# Mutating a nanobody against ribonuclease VapC

Target, ribonuclease VapC from Actinomycetes: MLVVDTNVLVYAAHVGSAHHAVTARWLEDTVKGPQVLAVPWVAALGFLRITTNPRVFAEPFTTDEALTALDAWLAHPGVTVPQPTTRHPQVLAGLLRESGTAGNLTTDAHIAALAVEHGAEVATFDRDFARFGVRVVVPGEG

Starting nanobody, numbered sequentially along the chain: QVQLVETGGGLVQPGGSLRLSCTASGFISLFALMTWYRQAPGKQRELVAVINSGDGISNYTDSVRGRFTISRDNTKNMVYLQMNSLKPEDTAVYYCNVAKSSSWGQGTQVTVSS

Predicted starting complex, target first:
């Protein structure tokens, strides 16, 4: 199981993204392969917010385009939405205490906690995810 | 780099039908969005319909919902727009796009007049 961060979804979907070609191919190969791709709602919401933002993209997605992309991922049989377990509050708190701060790291710690609870790796371009003691997969890096 | 060619436009009476075709060349990912836009004279380009490349999940702008159908053939890298019950307000140049590419085709003119 691979839990995806927001940047993987954004880069896979919008051609204006850095790393678009490698991420789009990686995502396709991953969902055709043996691993389950886990899309947490926090990453899906981040995708909707970022891809529709004209301050990020000169050609932003419309709401309908962004929702259509998200619907396609959530409907794919190789994709699941990871649910937090009853341990989520304790796992999350542990990760935040070890990092020494919450703030901007709250979303990343939540994603990392989901990965811990499901025995999963995190797919992201942010190598600093390793601070949470999770294994990081960078799309296109073997 | 994706290259796009739109065809199938023409002059049609109100209530008539047309089918637009778009041929895309180059790499198109499984989850790439394929879209139809239109631009009437003096107006901004607007979304008409969108479909993903995976399982054919689609969406439409409200003014065309129920009258237009977007579809695709992944084996040919083609996207289609079936336009039924055409109205004068559908008169525009129609463009296709893939994955929000900054590259645009020449478009195809649709004119609906009595």
């Amino acid at each position: 199981m691979l839990v995806v961060d927001t940047n993987v979804l954004v880069y896979a979907a919008h051609v204006g993204s850095a790393h678009h070609a490698v991420t789009a191919r990686w995502l396709e190969d991953t969902v055709k392969g043996p691993q389950v791709l886990a899309v947490p709602w926090v990453a899906a919401l981040g995708f909707l917010r970022i891809t529709t933002n004209p301050r990020v993209f000169a050609e932003p997605f419309t709401t309908d385009e962004a929702l259509t992309a998200l619907d396609a991922w959530l409907a794919h049989p190789g994709v699941t939405v990871p649910q937090p377990t009853t341990r989520h509050p304790q796992v999350l708190a542990g990760l935040l205490r070890e990092s020494g701060t919450a703030g901007n790291l709250t979303t990343d710690a939540h994603i990392a906690a989901l990965a811990v609870e499901h025995g999963a790796e995190v797919a992201t371009f942010d190598r600093d995810f390793a601070r949470f003691g999770v294994r990081v997969v960078v799309p296109g890096e073997g | 780099q994706v290259q796009l060619v739109e065809t199938g436009g023409g002059l049609v009476q109100p209530g008539g039908s047309l089918r637009l075709s778009c041929t895309a060349s180059g790499f198109i990912s499984l989850f790439a969005l394929m879209t139809w836009y239109r631009q009437a004279p003096g107006k901004q380009r607007e979304l008409v319909a969108v479909i993903n490349s995976g399982d054919g999940i689609s969406n439409y702008t409200d003014s065309v919902r129920g009258r237009f159908t977007i579809s695709r053939d992944n084996t040919k890298n083609m996207v289609y727009l079936q336009m039924n019950s055409l109205k004068p307000e559908d008169t525009a140049v129609y463009y296709c796009n893939v994955a929000k590419s900054s590259s645009w085709g020449q478009g195809t003119q649709v004119t609906v007049s009595s």

All structures and binding outcomes here are computed, and nothing is measured.

## Step 1: Val50Met+Ile57Ala

What follows from lengthening one CDR2 side chain and shortening another?

Prediction: The variant is predicted to bind more weakly than the starting design, which remains the baseline. Met50 reaches beyond target Thr68 to Asp64 and Glu65, but Ala57 gives up target Asp71. Binder Leu33 and Asn59 also lose contacts, suggesting a disturbed fit.

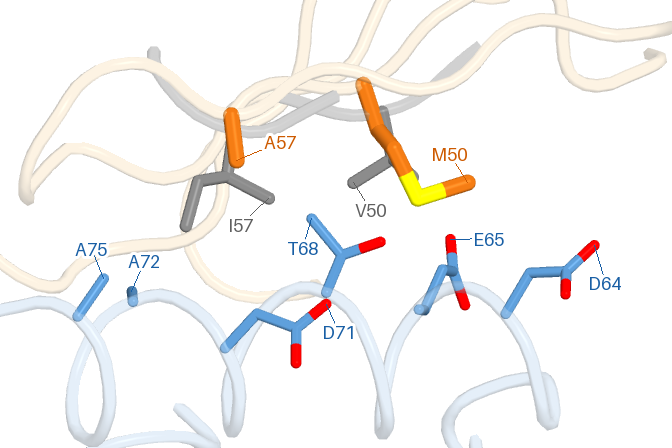
Val50Met+Ile57Ala near target Glu65, Thr68 and Asp71, with old side chains gray, new ones orange and target residues blue. Throughout, dashed lines are the polar contacts of just the one model drawn; the description keeps to bonds found in a majority of the models.

## Step 2: Phe31Gln+Ile51His

How do polar replacements for two hydrophobic residues fare?

Prediction: Much weaker binding is predicted, with no reliable placement on the target. Binder Phe31 normally nestles among target Leu27, Val31, Ala72, Trp73 and His76, while Ile51 only grazes target Thr68. Glutamine probably suits that largely nonpolar patch poorly, though either mutation could contribute.

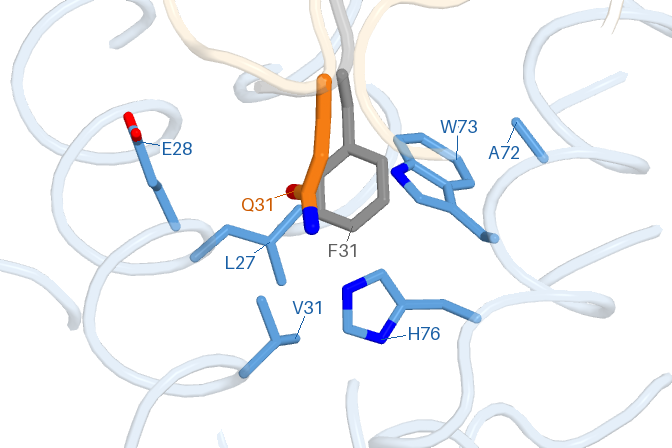
Phe31Gln beside target Leu27, Val31 and Trp73.

## Step 3: Phe27Tyr+Thr35Lys

What if CDR1 takes a tyrosine and a lysine?

Prediction: This pair is predicted to bind far more weakly, and its pose is uncertain. In the baseline, Phe27 rests against target Arg25 and Thr35 just reaches target Glu65. Lysine could in principle pair with that glutamate, but may lack room.

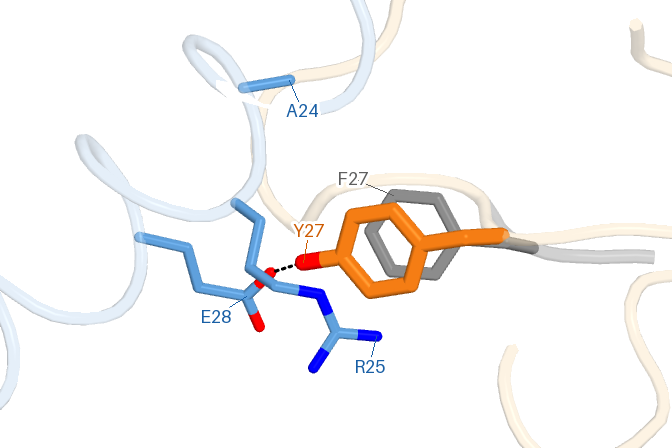
Phe27Tyr near target Ala24, Arg25 and Glu28.

## Step 4: Thr35Tyr+Asn52Ile

What comes of an aromatic ring at 35 and a branched hydrocarbon at 52?

Prediction: Predicted binding weakens sharply. No dependable complex emerges, so crowding is only a guess: tyrosine adds bulk beside target Glu65, and isoleucine replaces an asparagine already touching target Ala72.

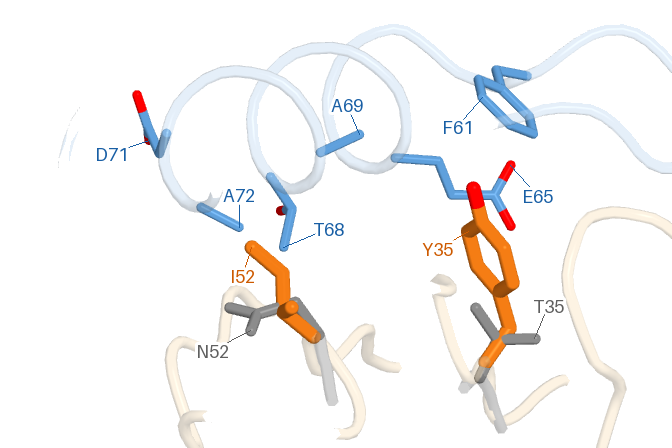
Thr35Tyr+Asn52Ile laid onto the earlier pose, near target Glu65 and Ala72.

## Step 5: Leu33Asp+Thr35Val

How does the nanobody respond when position 33 turns acidic and 35 nonpolar?

Prediction: It is predicted to bind about as tightly as before, and the baseline stays. Binder Leu33 originally contacts target Phe61, Glu65, Thr68 and Ala69. The variant adopts a different pose in which neither new residue consistently touches the target, so this does not show that aspartate fits the original site.

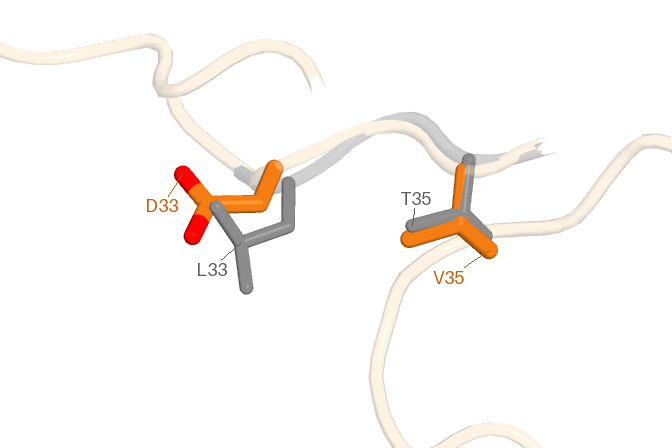
Leu33Asp+Thr35Val with the old binder laid onto the new pose, and no target residue close enough to draw.

## Step 6: Leu30Met+Ala99Gly

What do a longer side chain at 30 and none at 99 do?

Prediction: Modelled binding is essentially unchanged, and the pair is not adopted. Met30 adds contact with target Lys32. The backbone hydrogen bonds from binder 30 to target Glu28 and binder 99 to target Val15 both survive, which may explain the tolerance.

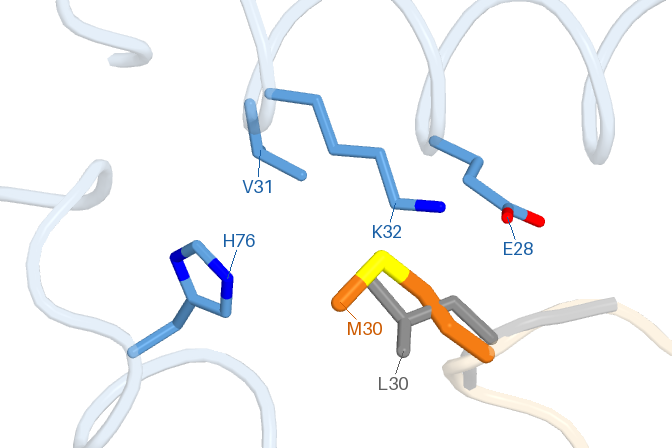
Leu30Met beside target Glu28 and Lys32.

## Step 7: Phe27Gln+Thr35Lys

What happens when Lys35 comes with glutamine at 27?

Prediction: The nanobody is expected to bind much more weakly, and it cannot be placed reliably. The ring that lay against target Arg25 is gone. Thr35Lys is shared with step 3, making it a suspect, but it is not tested alone.

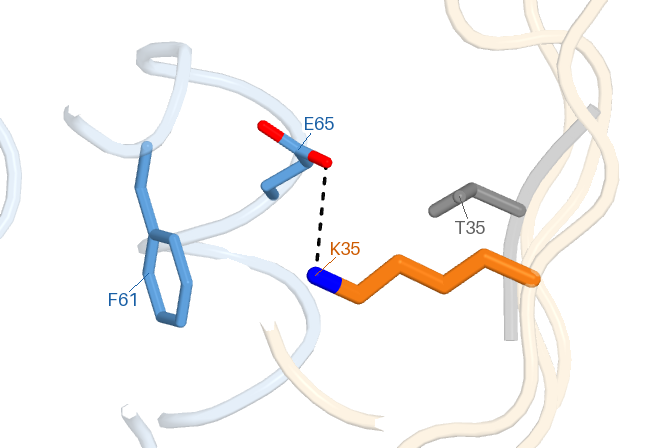
Thr35Lys near target Phe61 and Glu65.

## Step 8: Val50Thr+Ala99Asn

How do small polar residues at 50 and 99 compare with the baseline?

Prediction: Weaker binding is predicted, without a trustworthy pose. Threonine puts a hydroxyl where valine met target Thr68, and asparagine enlarges the residue whose backbone bonds to target Val15. Either might upset a close fit.

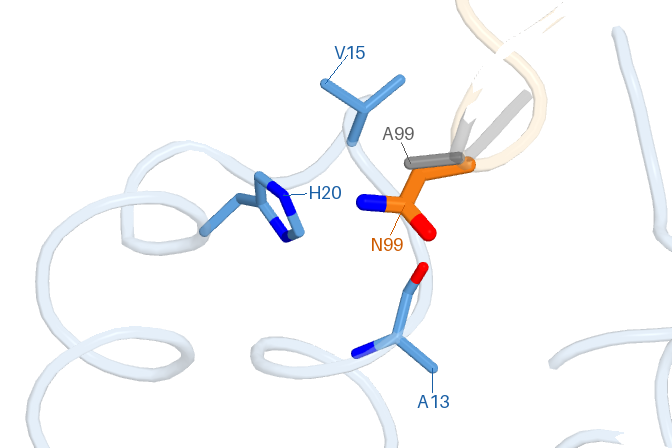
Ala99Asn near target Ala13, Val15 and His20.

## Step 9: Leu30Met+Asn52Ala

What results from pairing Met30 with a trimmed side chain at 52?

Prediction: This variant is predicted to bind more tightly and becomes the baseline. Met30 keeps leucine's contact and backbone hydrogen bond with target Glu28, while Ala52 only brushes target Thr68 and Ala72. The contacts do not explain the gain, though removing a polar amide from beside nonpolar Ala72 may help.

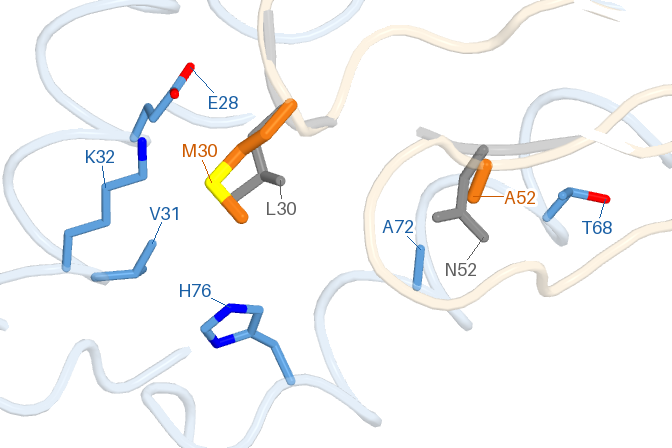
Leu30Met+Asn52Ala near target Glu28, Thr68 and Ala72.

## Step 10: Leu33Asn+Ala99Val

What is the effect of an amide at 33 and a branched residue at 99?

Prediction: Computed binding falls far below the new baseline, leaving no credible pose. Asparagine probably cannot replace leucine's nonpolar contact with target Phe61 and Ala69, and valine may hinder the backbone pairing with target Val15.

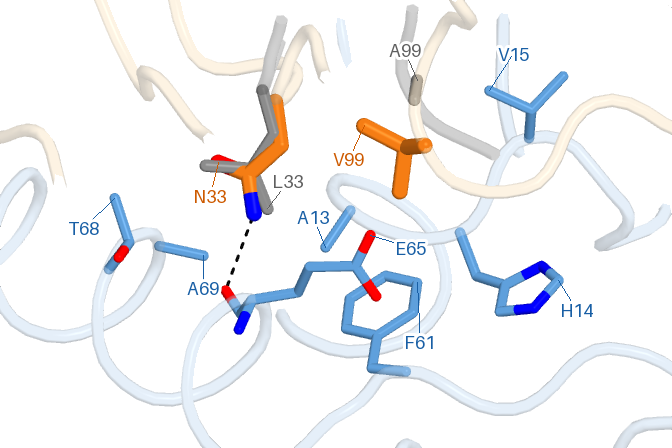
Leu33Asn+Ala99Val near target Val15, Phe61 and Ala69.

## Step 11: Phe31Met+Lys100Val

How do aliphatic side chains fare in place of a ring and a charge?

Prediction: The design is predicted to bind much more weakly. Met31 retains target Leu27 and Trp73 but loses Val31 and His76, perhaps filling the patch less well. Val100 touches target Glu59 and Phe61, giving up His14 and the salt bridge to Glu65. New contacts from binder Phe27 and Thr35 apparently do not compensate.

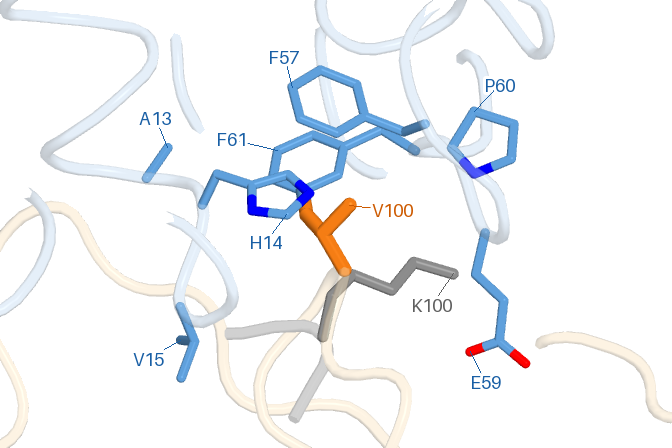
Lys100Val beside target His14, Glu59 and Phe61.

## Step 12: Ala99Gly+Lys100Gly

What if two neighboring CDR3 residues become glycine?

Prediction: Tighter binding is predicted, and both mutations join the baseline. Gly99 keeps the backbone bond to target Val15, while Gly100 merely skims the target loops and loses the Glu65 salt bridge. Binder Val98 now meets target Val15 and binder Thr35 meets target Glu65, although Phe31 loses target His76. The glycines may let CDR3 settle closer.

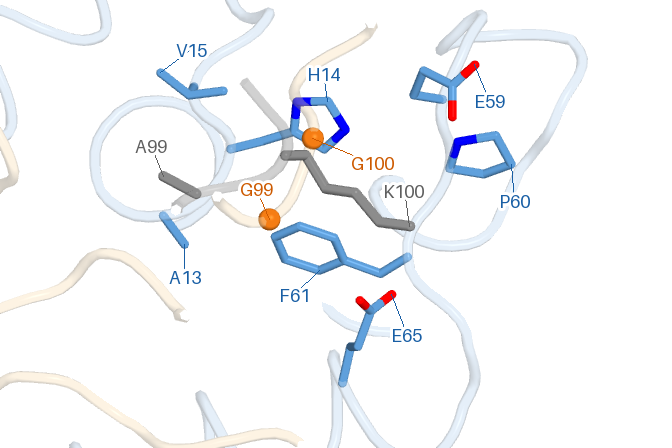
Ala99Gly+Lys100Gly near target His14, Val15, Phe61 and Glu65.

## Step 13: Ser29Met+Gly99Tyr

What do larger residues at 29 and 99 bring?

Prediction: They are predicted to make the nanobody bind far more weakly. Tyr99 keeps the bond to target Val15, adds one to the Thr51 backbone and touches residues including His14, Phe57 and Phe61. Met29 loses serine's faint contacts, and binder Leu33, Asp55 and Asn59 lose target Thr68, Ala72 and Asp64, respectively. Accommodating the ring may shift the wider interface.

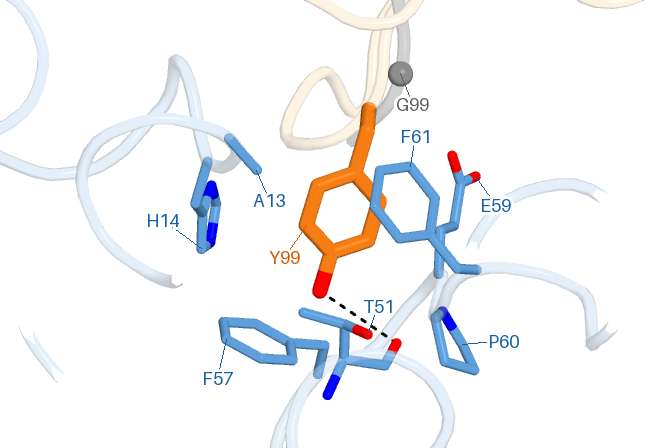
Gly99Tyr among target His14, Thr51, Phe57 and Phe61.

## Step 14: Leu33Tyr+Ser102Glu

How does an aromatic residue at 33 fare alongside an acid at 102?

Prediction: A large drop in binding is predicted. Tyr33 hydrogen-bonds to target Glu65 and still touches Phe61, but loses Thr68 and Ala69. Glu102 stays against target Glu59, as serine did, now bringing like charges together. Both poorer packing and repulsion are plausible.

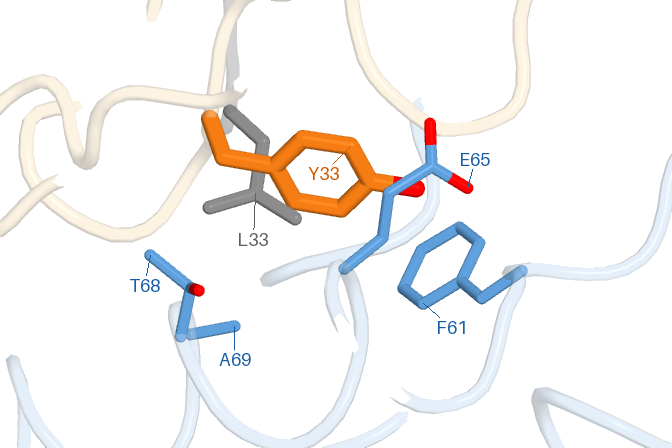
Leu33Tyr near target Phe61, Glu65, Thr68 and Ala69.

## Step 15: Asp55Asn+Gly100Lys

What happens when lysine returns to 100 and position 55 loses its charge?

Prediction: The variant is expected to bind more weakly. Lys100 restores the salt bridge to target Glu65, Asn55 bonds to the backbone of target Ala72, and Phe31 regains target His76. Binder Val98, however, loses target Val15. That loss may matter, but the contacts give no clear explanation.

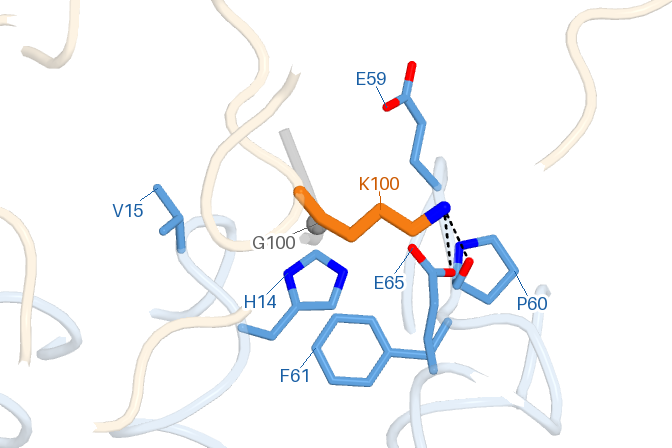
Gly100Lys near target Val15, Pro60 and Glu65.

## Step 16: Phe27Ile+Gly99Tyr

What does Tyr99 do in company with isoleucine at 27?

Prediction: Together they give much weaker predicted binding. Ile27 touches target Ala21 instead of Arg25, while Tyr99 again bonds to target Val15 and Thr51. Despite gains elsewhere, binder Phe31 loses target Val31, and Thr35 and Val50 lose target Glu65. As in step 13, local contacts seem to come at the expense of the overall fit.

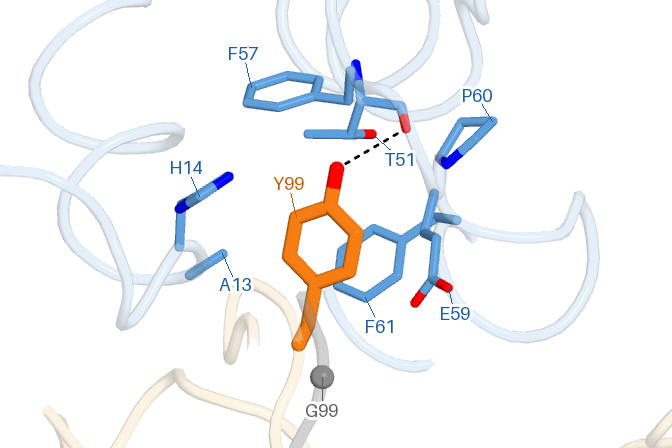
Gly99Tyr beside target His14, Thr51, Pro60 and Phe61.

## Step 17: Leu33Arg+Val98Ile

What follows from arginine at 33 and a slightly larger residue at 98?

Prediction: The nanobody is predicted to bind far more weakly, with its placement unresolved. Although target Glu65 is nearby, arginine may be too long and polar for leucine's site. Isoleucine could also crowd target Val15, which the binder's valine already touches.

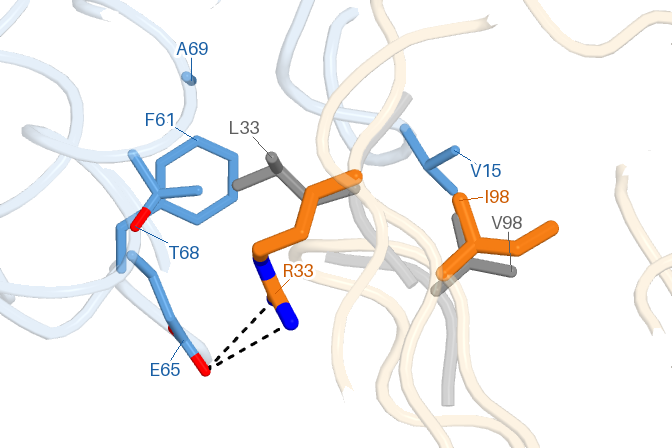
Leu33Arg+Val98Ile near target Val15, Phe61 and Glu65.

## Leu30Met+Asn52Ala+Ala99Gly+Lys100Gly

The best design combines steps 9 and 12 and is predicted to bind far more tightly than the start, with a confidently modelled interface.

Final sequence: QVQLVETGGGLVQPGGSLRLSCTASGFISMFALMTWYRQAPGKQRELVAVIASGDGISNYTDSVRGRFTISRDNTKNMVYLQMNSLKPEDTAVYYCNVGGSSSWGQGTQVTVSS

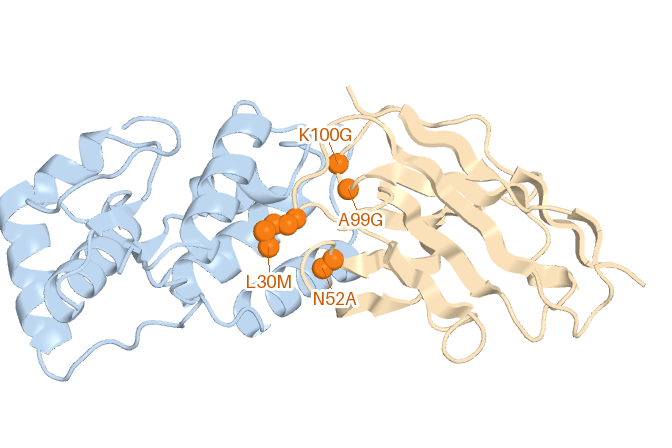
The whole final complex, with the target pale blue, the binder pale orange and side chains that differ from the start as orange spheres.

## What this target wants from a binder

The predictions favor hydrophobic binder residues against the target's helices: Phe31 on target Leu27, Val31 and Trp73, Leu33 between target Phe61 and Ala69, and Phe27 along target Arg25. Binder Thr35, Tyr37, Leu47 and Val50 surround target Glu65, with Tyr37 supplying a hydrogen bond, while binder Ile57 covers target Asp71 and Ala72.

They also favor small residues nearby: alanine at binder 52, together with Met30, and glycines at 99 and 100, which preserve the backbone bond to target Val15 as Val98 comes into contact. Because the mutations come in pairs, individual preferences remain inferences.

The predictions argue against replacing Phe27 or Phe31, putting lysine or tyrosine at 35, or going beyond alanine in size at 99. Replacements for Leu33 accompany either much weaker predicted binding or a different pose. Preserving the overall fit appears to matter more here than adding a salt bridge or hydrogen bond.